How does a nanobody sit on a Se/S carrier protein-like domain, and what does each mutation do?

What is the target, and what is set against it? The target is a putative Se/S carrier protein-like domain-containing protein from Sporomusaceae, and the sequence shown may be one domain of it. The binder is a nanobody of 117 residues, numbered sequentially along the chain. All structures and outcomes here are model predictions, so experiments might show something different.

The target's sequence: MSEAKDRLISFASVHHAIKAEKLLTEAGVAVTALPTPREISISCGQCLLLAAKDQQQALAVLAQADVLWSKLYSRDQQQRVYELLSEYGRNL

The starting nanobody: EVQLVESGGGLVQPGGSLRLSCAASGGTFSSKYWGWFRQAPGKEREFVAAINLRYGLTAYADSVKGRFTISADNSKNTAYLQMNSLKPEDTAVYYCAKARSGGKRDWGQGTLVTVSS

Predicted starting complex, target first:
């Protein structure tokens, strides 16, 4: 039952995260910027937190604008578990 | 404050086409972002297409790429969704959305599209 969990998108750089936040907010997607949680990476970076229902629109908007995101995670509402859902540019 | 009215829904055979329209009234200098979403019975509302008129960018859900085309006429405050090669899986109530400040959207009432073999 992971459908109700939040989504966390990580980015290649702070520049891309800032651009993403602007574009998604302008598209009507509520996002929260935060540093990448330690539980999923020691390497620093910026993440955007958004509702699961907005994932599809968010990724489509970022792809069309050539914003380089890195990883997409599902976040447990209690913030105890992160699950990797996809990576940028991975097709199978 | 911004009122959105969808039109153009109906019954169509698989492989057919429909063109949806969404007319906005009020707030003529509001956000330049339009979106189309859909909700099938018993399912959550899902993203279909969006257009950012400020930058001329369009975005589509993977399930509709190559078949659906979003456009907008800023002078008429109207957005469109051209739906080609329709499939039964496209059956849903289609909603127009227009972004406004604060990461929020205004929504229309929806127009029903039924694709029946």
């Amino acid at each position: 039952m992971s459908e109700a969990k939040d989504r966390l998108i990580s980015f290649a750089s702070v520049h891309h995260a800032i651009k993403a936040e602007k574009l998604l907010t302008e598209a009507g997607v509520a996002v929260t910027a935060l540093p990448t949680p330690r539980e999923i990476s020691i390497s620093c970076g910026q993440c955007l937190l958004l509702a699961a229902k907005d994932q599809q629109q968010a990724l489509a908007v970022l792809a069309q604008a050539d914003v380089l995101w890195s990883k997409l995670y599902s976040r447990d509402q209690q913030q105890r578990v992160y699950e990797l859902l996809s990576e940028y540019g991975r097709n199978l | 404050e911004v009122q959105l009215v969808e039109s153009g829904g109906g019954l169509v055979q698989p492989g057919g086409s429909l063109r949806l329209s969404c007319a906005a009234s009020g707030g003529t200098f509001s956000s330049k972002y339009w979106g189309w979403f859909r909700q099938a019975p018993g399912k959550e509302r899902e993203f279909v297409a969006a257009i950012n008129l400020r930058y001329g960018l369009t975005a589509y859900a993977d399930s509709v790429k190559g078949r659906f085309t979003i456009s907008a006429d800023n002078s008429k405050n109207t957005a469109y969704l051209q739906m080609n090669s329709l499939k039964p899986e496209d059956t849903a109530v289609y909603y127009c959305a227009k972004a406004r400040s604060g990461g929020k959207r205004d929504w229309g009432q929806g127009t029903l599209v039924t694709v029946s073999s």

How does the starting design sit? In the model it lies across two helical stretches of the target and the loop after the first. On the binder, Tyr33 in CDR1 hydrogen-bonds to target Glu26 and rests against Glu26 and Ala27. Tyr55 in CDR2 covers target Leu23, while Leu57 and Ala59 meet the second stretch at Gln64 and Ala65 and at Ala60 and Val61. In CDR3, Ala99 touches Ala27, and Arg105 reaches the backbone of Gly28, the side chain of Gln57 and the acid Asp54, with the like-charged Lys53 close by. This design is the first parent.

What happens when a CDR1 serine at the edge of the interface becomes acidic, p.Ser31Asp? By the model, the mutant is about as likely to bind as the parent, which stays. Ser31 only grazes target Glu26, and Asp31 has no steady contact with the target at all. Since both side chains are acidic, Asp31 probably has little to gain near Glu26. Tyr33 picks up a hydrogen bond to Gln57, with no clear effect on the outcome.

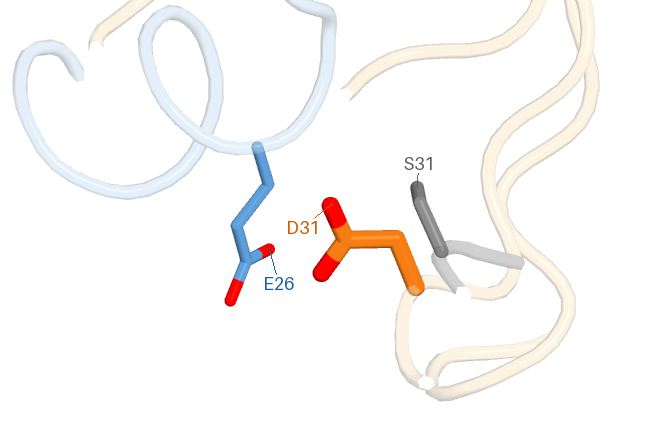
Close-up of p.Ser31Asp near target Glu26, with the old side chain in gray, the new one in orange and the target residue in blue. Throughout, dashed lines are the polar contacts of just the one model drawn; a bond that most other predictions lack is treated as absent in the text.

Can the small Ala59 of CDR2 give way to a long, charged side chain, p.Ala59Arg? The model rates this far less likely to bind, and the parent stays. Ala59 nestles against target Ala60 and Val61, both nonpolar. With Arg59 the model no longer settles on a reliable placement, so new contacts can't be read. A likely reason is that arginine is too bulky for a spot that alanine fills.

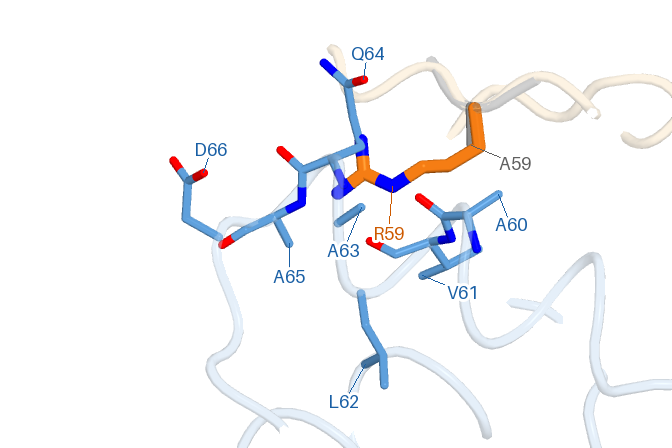
Close-up of p.Ala59Arg, laid onto the earlier design's pose, with target residues Ala60 to Asp66.

What do two small changes do together, one in CDR2 and one in CDR3, p.Thr58Ser/p.Gly103Ser? There is no clear change in how likely the design is to bind, by the model, and the parent stays. The backbone of Thr58 hydrogen-bonds to target Gln64; Ser58 merely grazes that residue. Gly103 lies lightly along the loop from Thr25 to Ala30, and Ser103 settles more firmly on Ala30. Perhaps the loss and the gain offset each other, but the pair can't be separated.

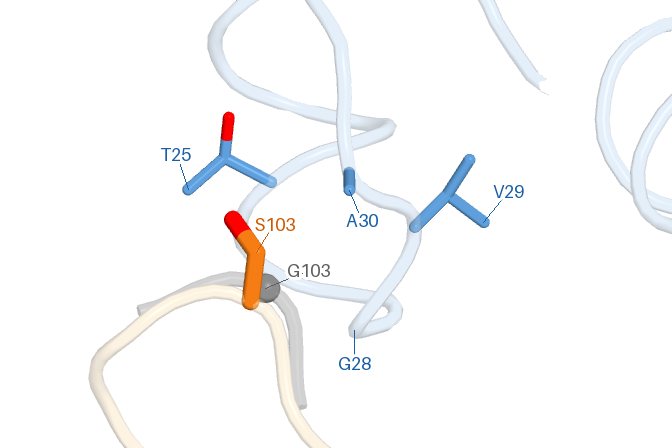
Close-up of p.Gly103Ser beside target Thr25, Gly28, Val29 and Ala30.

How does the design take a reshaped CDR2 leucine together with a shortened CDR3 arginine, p.Leu57Ile/p.Arg105Thr? It becomes far less likely to bind, by the model, so the parent is kept. Leu57 covers Gln64 and Ala65 on the target, and Arg105 makes the polar contacts with Gly28, Gln57 and Asp54. The mutant has no dependable placement. Threonine is too short and uncharged to stand in for arginine, which may matter, but the trial doesn't show which mutation does the harm.

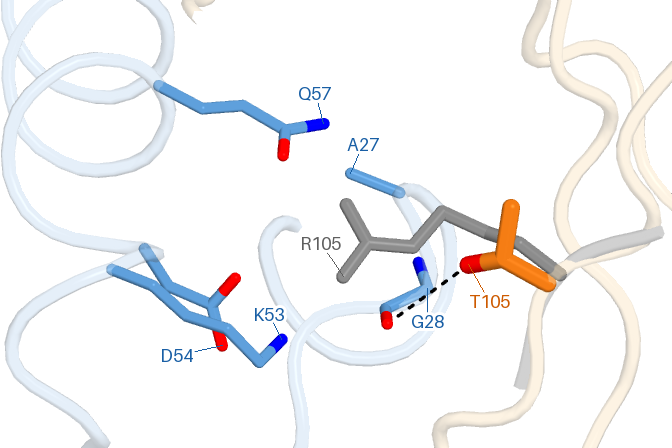
Close-up of p.Arg105Thr near target Ala27, Gly28, Lys53, Asp54 and Gln57.

What if the CDR1 tyrosine loses its ring while Ala59 grows, p.Tyr33Asn/p.Ala59Ile? Binding is predicted to be far less likely, and the parent stays. Tyr33 offers both a broad aromatic surface and a hydrogen bond at Glu26 and Ala27; Ala59 sits against Ala60 and Val61. The model can't place the mutant with confidence. Asparagine has much less surface than tyrosine and isoleucine is bulkier than alanine, so either could contribute, and the blame can't be divided.

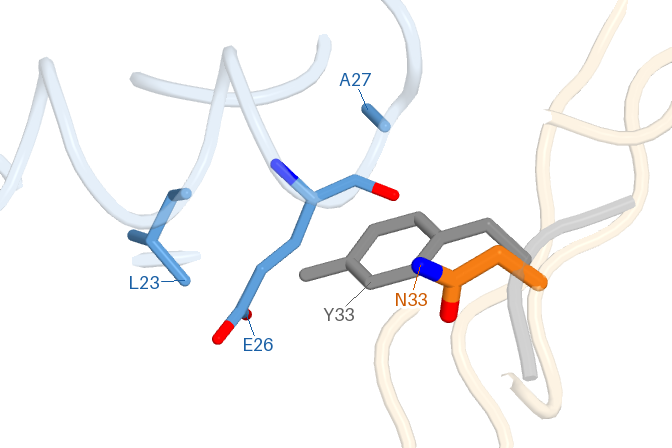
Close-up of p.Tyr33Asn, laid onto the earlier design's pose, with target Leu23, Glu26 and Ala27.

What follows from swapping one positive charge for another in CDR3, with a CDR2 change alongside, p.Thr58Asn/p.Arg105Lys? This design is more likely to bind, by the model, and becomes the new parent with both mutations. Asn58 only brushes Gln64, so the backbone hydrogen bond from position 58 is gone. Lys105 keeps the hydrogen bonds to the Gly28 backbone and to Gln57, but gives up the salt bridge with Asp54 along with the unfavorable closeness to Lys53. Relief from that like charge may help, though neither mutation can be credited alone.

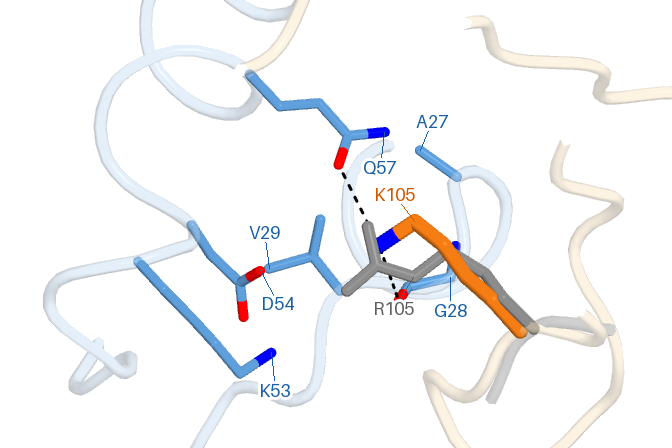
Close-up of p.Arg105Lys near target Ala27, Gly28, Val29, Lys53, Asp54 and Gln57.

Does trimming a hydroxyl from CDR2 and a methyl from CDR3 matter, p.Tyr55Phe/p.Ala99Gly? The model finds this pair less likely to bind, and the parent stays. Phe55 still covers target Leu23, much as Tyr55 does. Gly99 loses the contact Ala99 has with Ala27 and only skims Glu26 and Gly28. The missing methyl group is a plausible cause, but the two mutations are not tested apart.

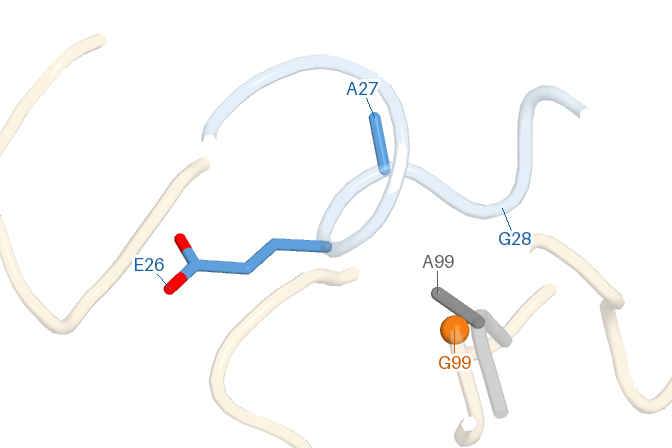
Close-up of p.Ala99Gly near target Glu26, Ala27 and Gly28.

Can a greasy side chain replace the CDR3 lysine, p.Lys105Leu? Far less likely to bind is the model's verdict, and the parent stays. Lys105 hydrogen-bonds to the Gly28 backbone and to Gln57, and leucine can do neither with its side chain. No trustworthy placement emerges. Losing the polar, charged end is the probable reason.

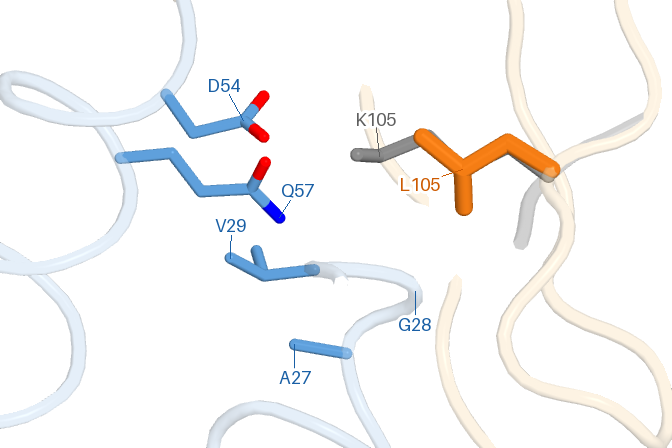
Close-up of p.Lys105Leu, laid onto the earlier design's pose, with target Ala27, Gly28, Val29, Asp54 and Gln57.

And if the lysine becomes a longer nonpolar residue while Tyr33 turns acidic, p.Tyr33Asp/p.Lys105Met? Again the design is far less likely to bind, by the model, and the parent is unchanged. Tyr33 rests on Glu26 and Ala27 and hydrogen-bonds to Gln57. Asp33 would bring a negative charge toward the acidic Glu26, and Met105 lacks lysine's charge. Either may hurt; the mutant's placement is too uncertain to tell.

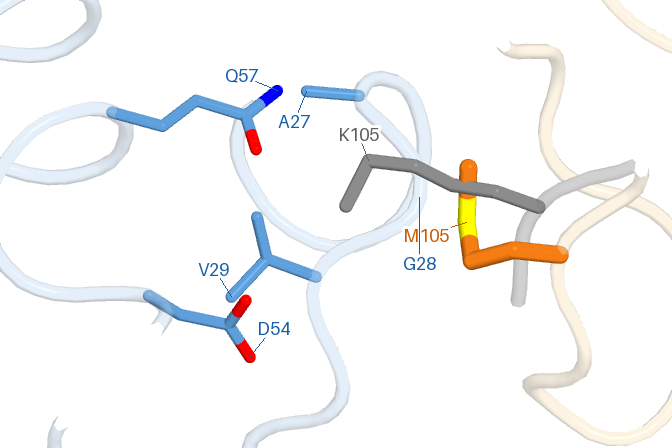
Close-up of p.Lys105Met, laid onto the earlier design's pose, with target Ala27, Gly28, Val29, Asp54 and Gln57.

Would an aromatic residue that can still hydrogen-bond do at this position, p.Lys105Tyr? The mutant is far less likely to bind, by the model, so the parent remains. Tyrosine has a polar hydroxyl, yet the model finds no pose it can trust. Polarity alone seems not to be enough here; the missing positive charge is a reasonable suspect.

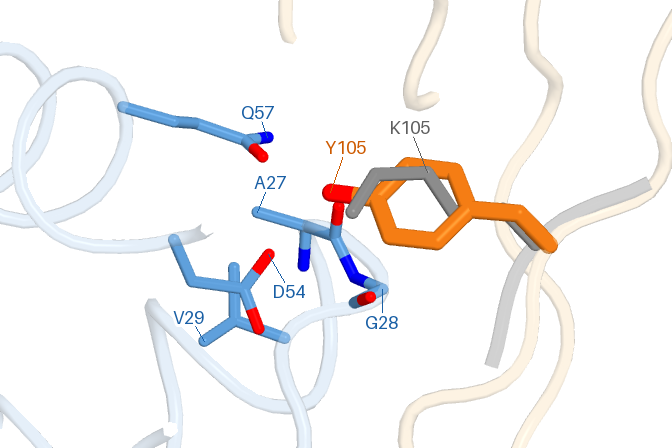
Close-up of p.Lys105Tyr, laid onto the earlier design's pose, with target Ala27, Gly28, Val29, Asp54 and Gln57.

What does a positive charge do in place of the CDR2 tyrosine over Leu23, p.Tyr55Arg? It makes the design more likely to bind, by the model, and the mutant becomes the parent. Arg55 still covers Leu23 and adds a salt bridge with target Glu26, although it also comes near the like-charged Lys22. Binder Asn52 gains a hydrogen bond to Glu26 too. The attraction between opposite charges at Glu26 is the likely benefit.

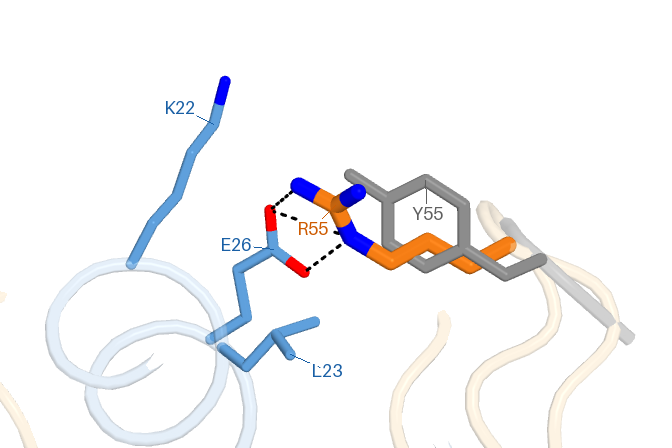
Close-up of p.Tyr55Arg near target Lys22, Leu23 and Glu26.

Can Gly103 in CDR3 carry a large, charged side chain, p.Gly103Arg? The model calls it less likely to bind, and the parent stays. In this parent, the backbone of Gly103 hydrogen-bonds with the backbone of target Ala30. Arg103 loses that bond but gains a salt bridge with Glu21, a hydrogen bond to the Val31 backbone and contact with Val29 and Ala30. The added contacts don't pay off, perhaps because the side chain is too large to sit comfortably beside the loop.

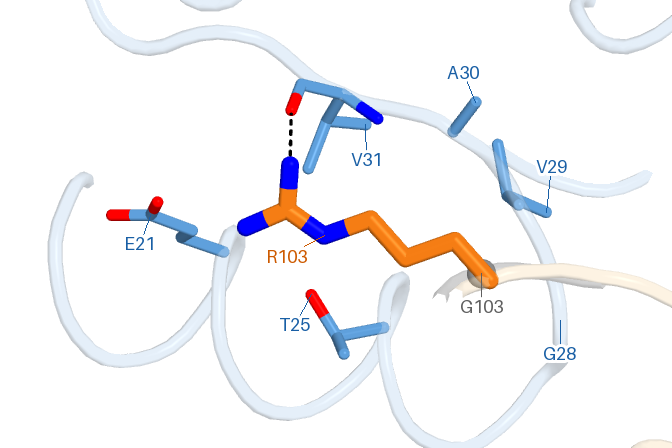
Close-up of p.Gly103Arg near target Glu21, Thr25, Gly28, Val29, Ala30 and Val31.

What if the CDR2 asparagine that hydrogen-bonds to Glu26 turns nonpolar, p.Asn52Ile? The design is more likely to bind, by the model, and the mutation is carried into the new parent. Ile52 gives up the hydrogen bond and only grazes Leu23 and Glu26. Elsewhere, Arg55 is no longer close to Lys22, Tyr33 shifts from Glu26 toward Gln57, and Lys105 trades its bond to Gln57 for one to the Ala27 backbone. These contacts don't clearly explain the gain.

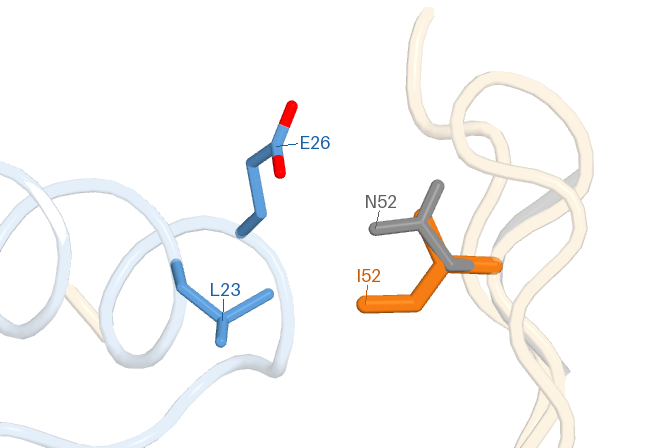
Close-up of p.Asn52Ile near target Leu23 and Glu26.

Is the neighboring CDR2 arginine needed, or can it become aromatic, p.Arg54Tyr? By the model, the mutant is about as likely to bind as before, and the parent stays. Arg54 forms a salt bridge with target Glu26, which Tyr54 barely reaches. Arg55 also pairs with Glu26 in the parent, so the second positive charge may be partly redundant.

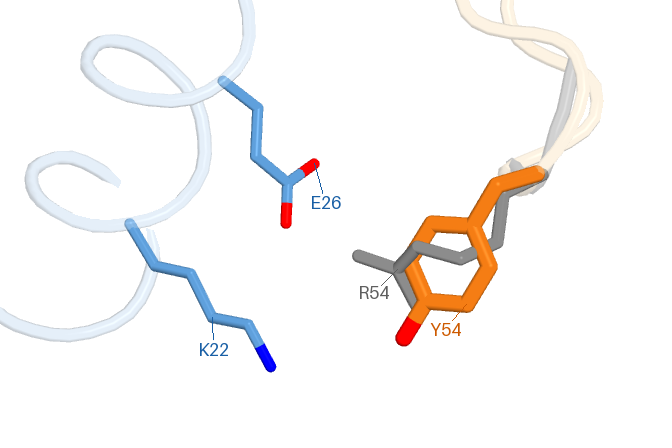
Close-up of p.Arg54Tyr near target Lys22 and Glu26.

How do two nonpolar replacements in CDR3 fare together, p.Gly103Phe/p.Lys105Leu? They leave the design far less likely to bind, by the model, and the parent stands. Gly103 bonds backbone to backbone with Ala30, while Lys105 hydrogen-bonds to the backbones of Ala27 and Gly28. The mutant has no reliable pose. Loss of the lysine's charge is a likely contributor, since p.Lys105Leu alone fares just as badly in the earlier parent; what Phe103 adds is unclear.

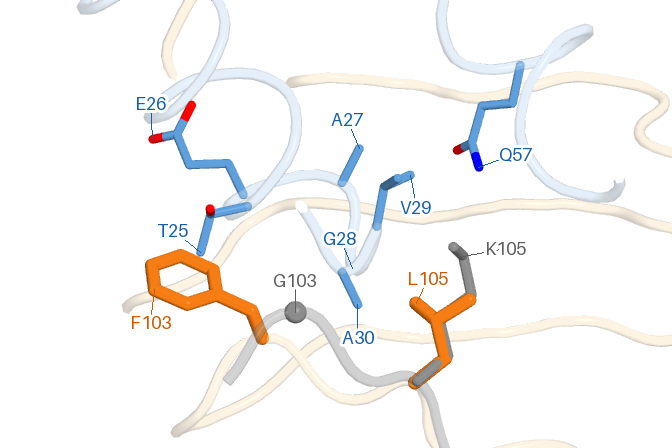
Close-up of p.Gly103Phe/p.Lys105Leu, laid onto the earlier design's pose, with target residues Thr25 to Ala30 and Gln57.

Does a mid-sized nonpolar residue suit the glycine position better, p.Gly103Leu? It is less likely to bind, by the model, and the parent stays. Leu103 loses the backbone bond to Ala30 and merely grazes Gly28, while Arg55 drifts back toward Lys22. The side chain's bulk may push this part of CDR3 away from the loop.

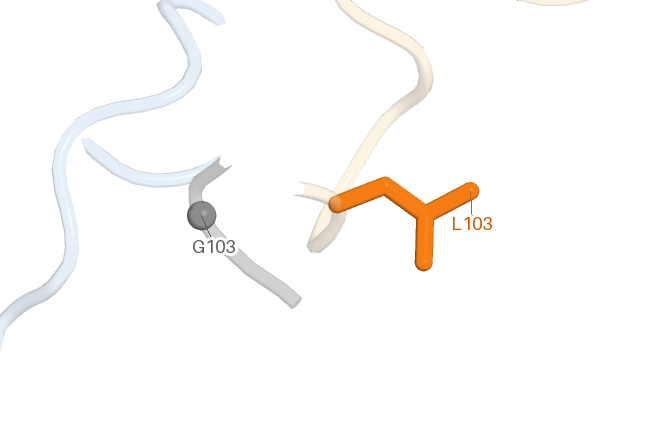
Close-up of p.Gly103Leu, with the old binder laid onto the new pose and no target residue close enough to be drawn.

What about a smaller branched residue there, with a positive charge in CDR1, p.Ser31Lys/p.Gly103Val? The model again gives a design less likely to bind, and the parent stays. Lys31 only brushes Glu26, despite the opposite charge. Val103 touches Thr25, Gly28, Val29 and Ala30 but loses the backbone bond to Ala30. Bulk at position 103 could again be the cost, though the two mutations are not separated.

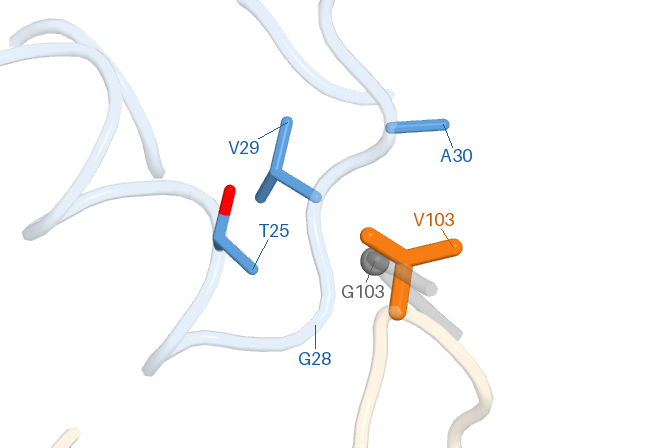
Close-up of p.Gly103Val near target Thr25, Gly28, Val29 and Ala30.

Which design comes out best overall? It is the parent formed at p.Asn52Ile, which carries p.Asn52Ile/p.Tyr55Arg/p.Thr58Asn/p.Arg105Lys relative to the start. It is far more likely to bind than the starting design, by the model, and its predicted interface is held with moderate confidence.

The best design: EVQLVESGGGLVQPGGSLRLSCAASGGTFSSKYWGWFRQAPGKEREFVAAIILRRGLNAYADSVKGRFTISADNSKNTAYLQMNSLKPEDTAVYYCAKARSGGKKDWGQGTLVTVSS

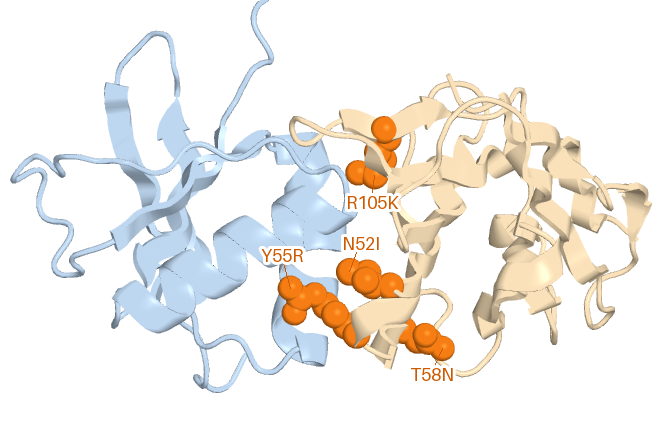
The whole final complex, with the target in pale blue, the binder in pale orange and the side chains that differ from the start as orange spheres.

What, then, does this target want from a binder? The predictions favor a positive charge at position 105, beside the backbone of Ala27 and Gly28. Lysine and arginine both give usable designs, while leucine and tyrosine fail on their own, and threonine and methionine fail in company. They also favor arginine at position 55, where it can cover Leu23 and pair with Glu26. Arginine at 54 seems optional once 55 is in place.

Where does the binder need to stay small? Alanine suits position 59, against Ala60 and Val61: arginine there fails alone, and isoleucine fails alongside another mutation. Glycine is the safest choice at 103, next to Ala30. Serine is tolerated in a pair, but arginine and leucine lower the prospects on their own, even when arginine adds contacts. Alanine at 99 is also worth keeping, though its loss is tested only in a pair.

What should be left alone, and what is still open? Keep the aromatic Tyr33 and the nonpolar Leu57, with the caution that each is changed only alongside another mutation. Isoleucine at 52 is favored for reasons the contacts don't reveal, and asparagine at 58 is favored only together with Lys105. Position 31 offers little: neither charge tried there finds a firm contact. The broader lesson is that extra contacts don't guarantee a better prediction; matching charge near Glu26 and the Gly28 loop, and keeping side chains small where the surfaces meet closely, serves this design better.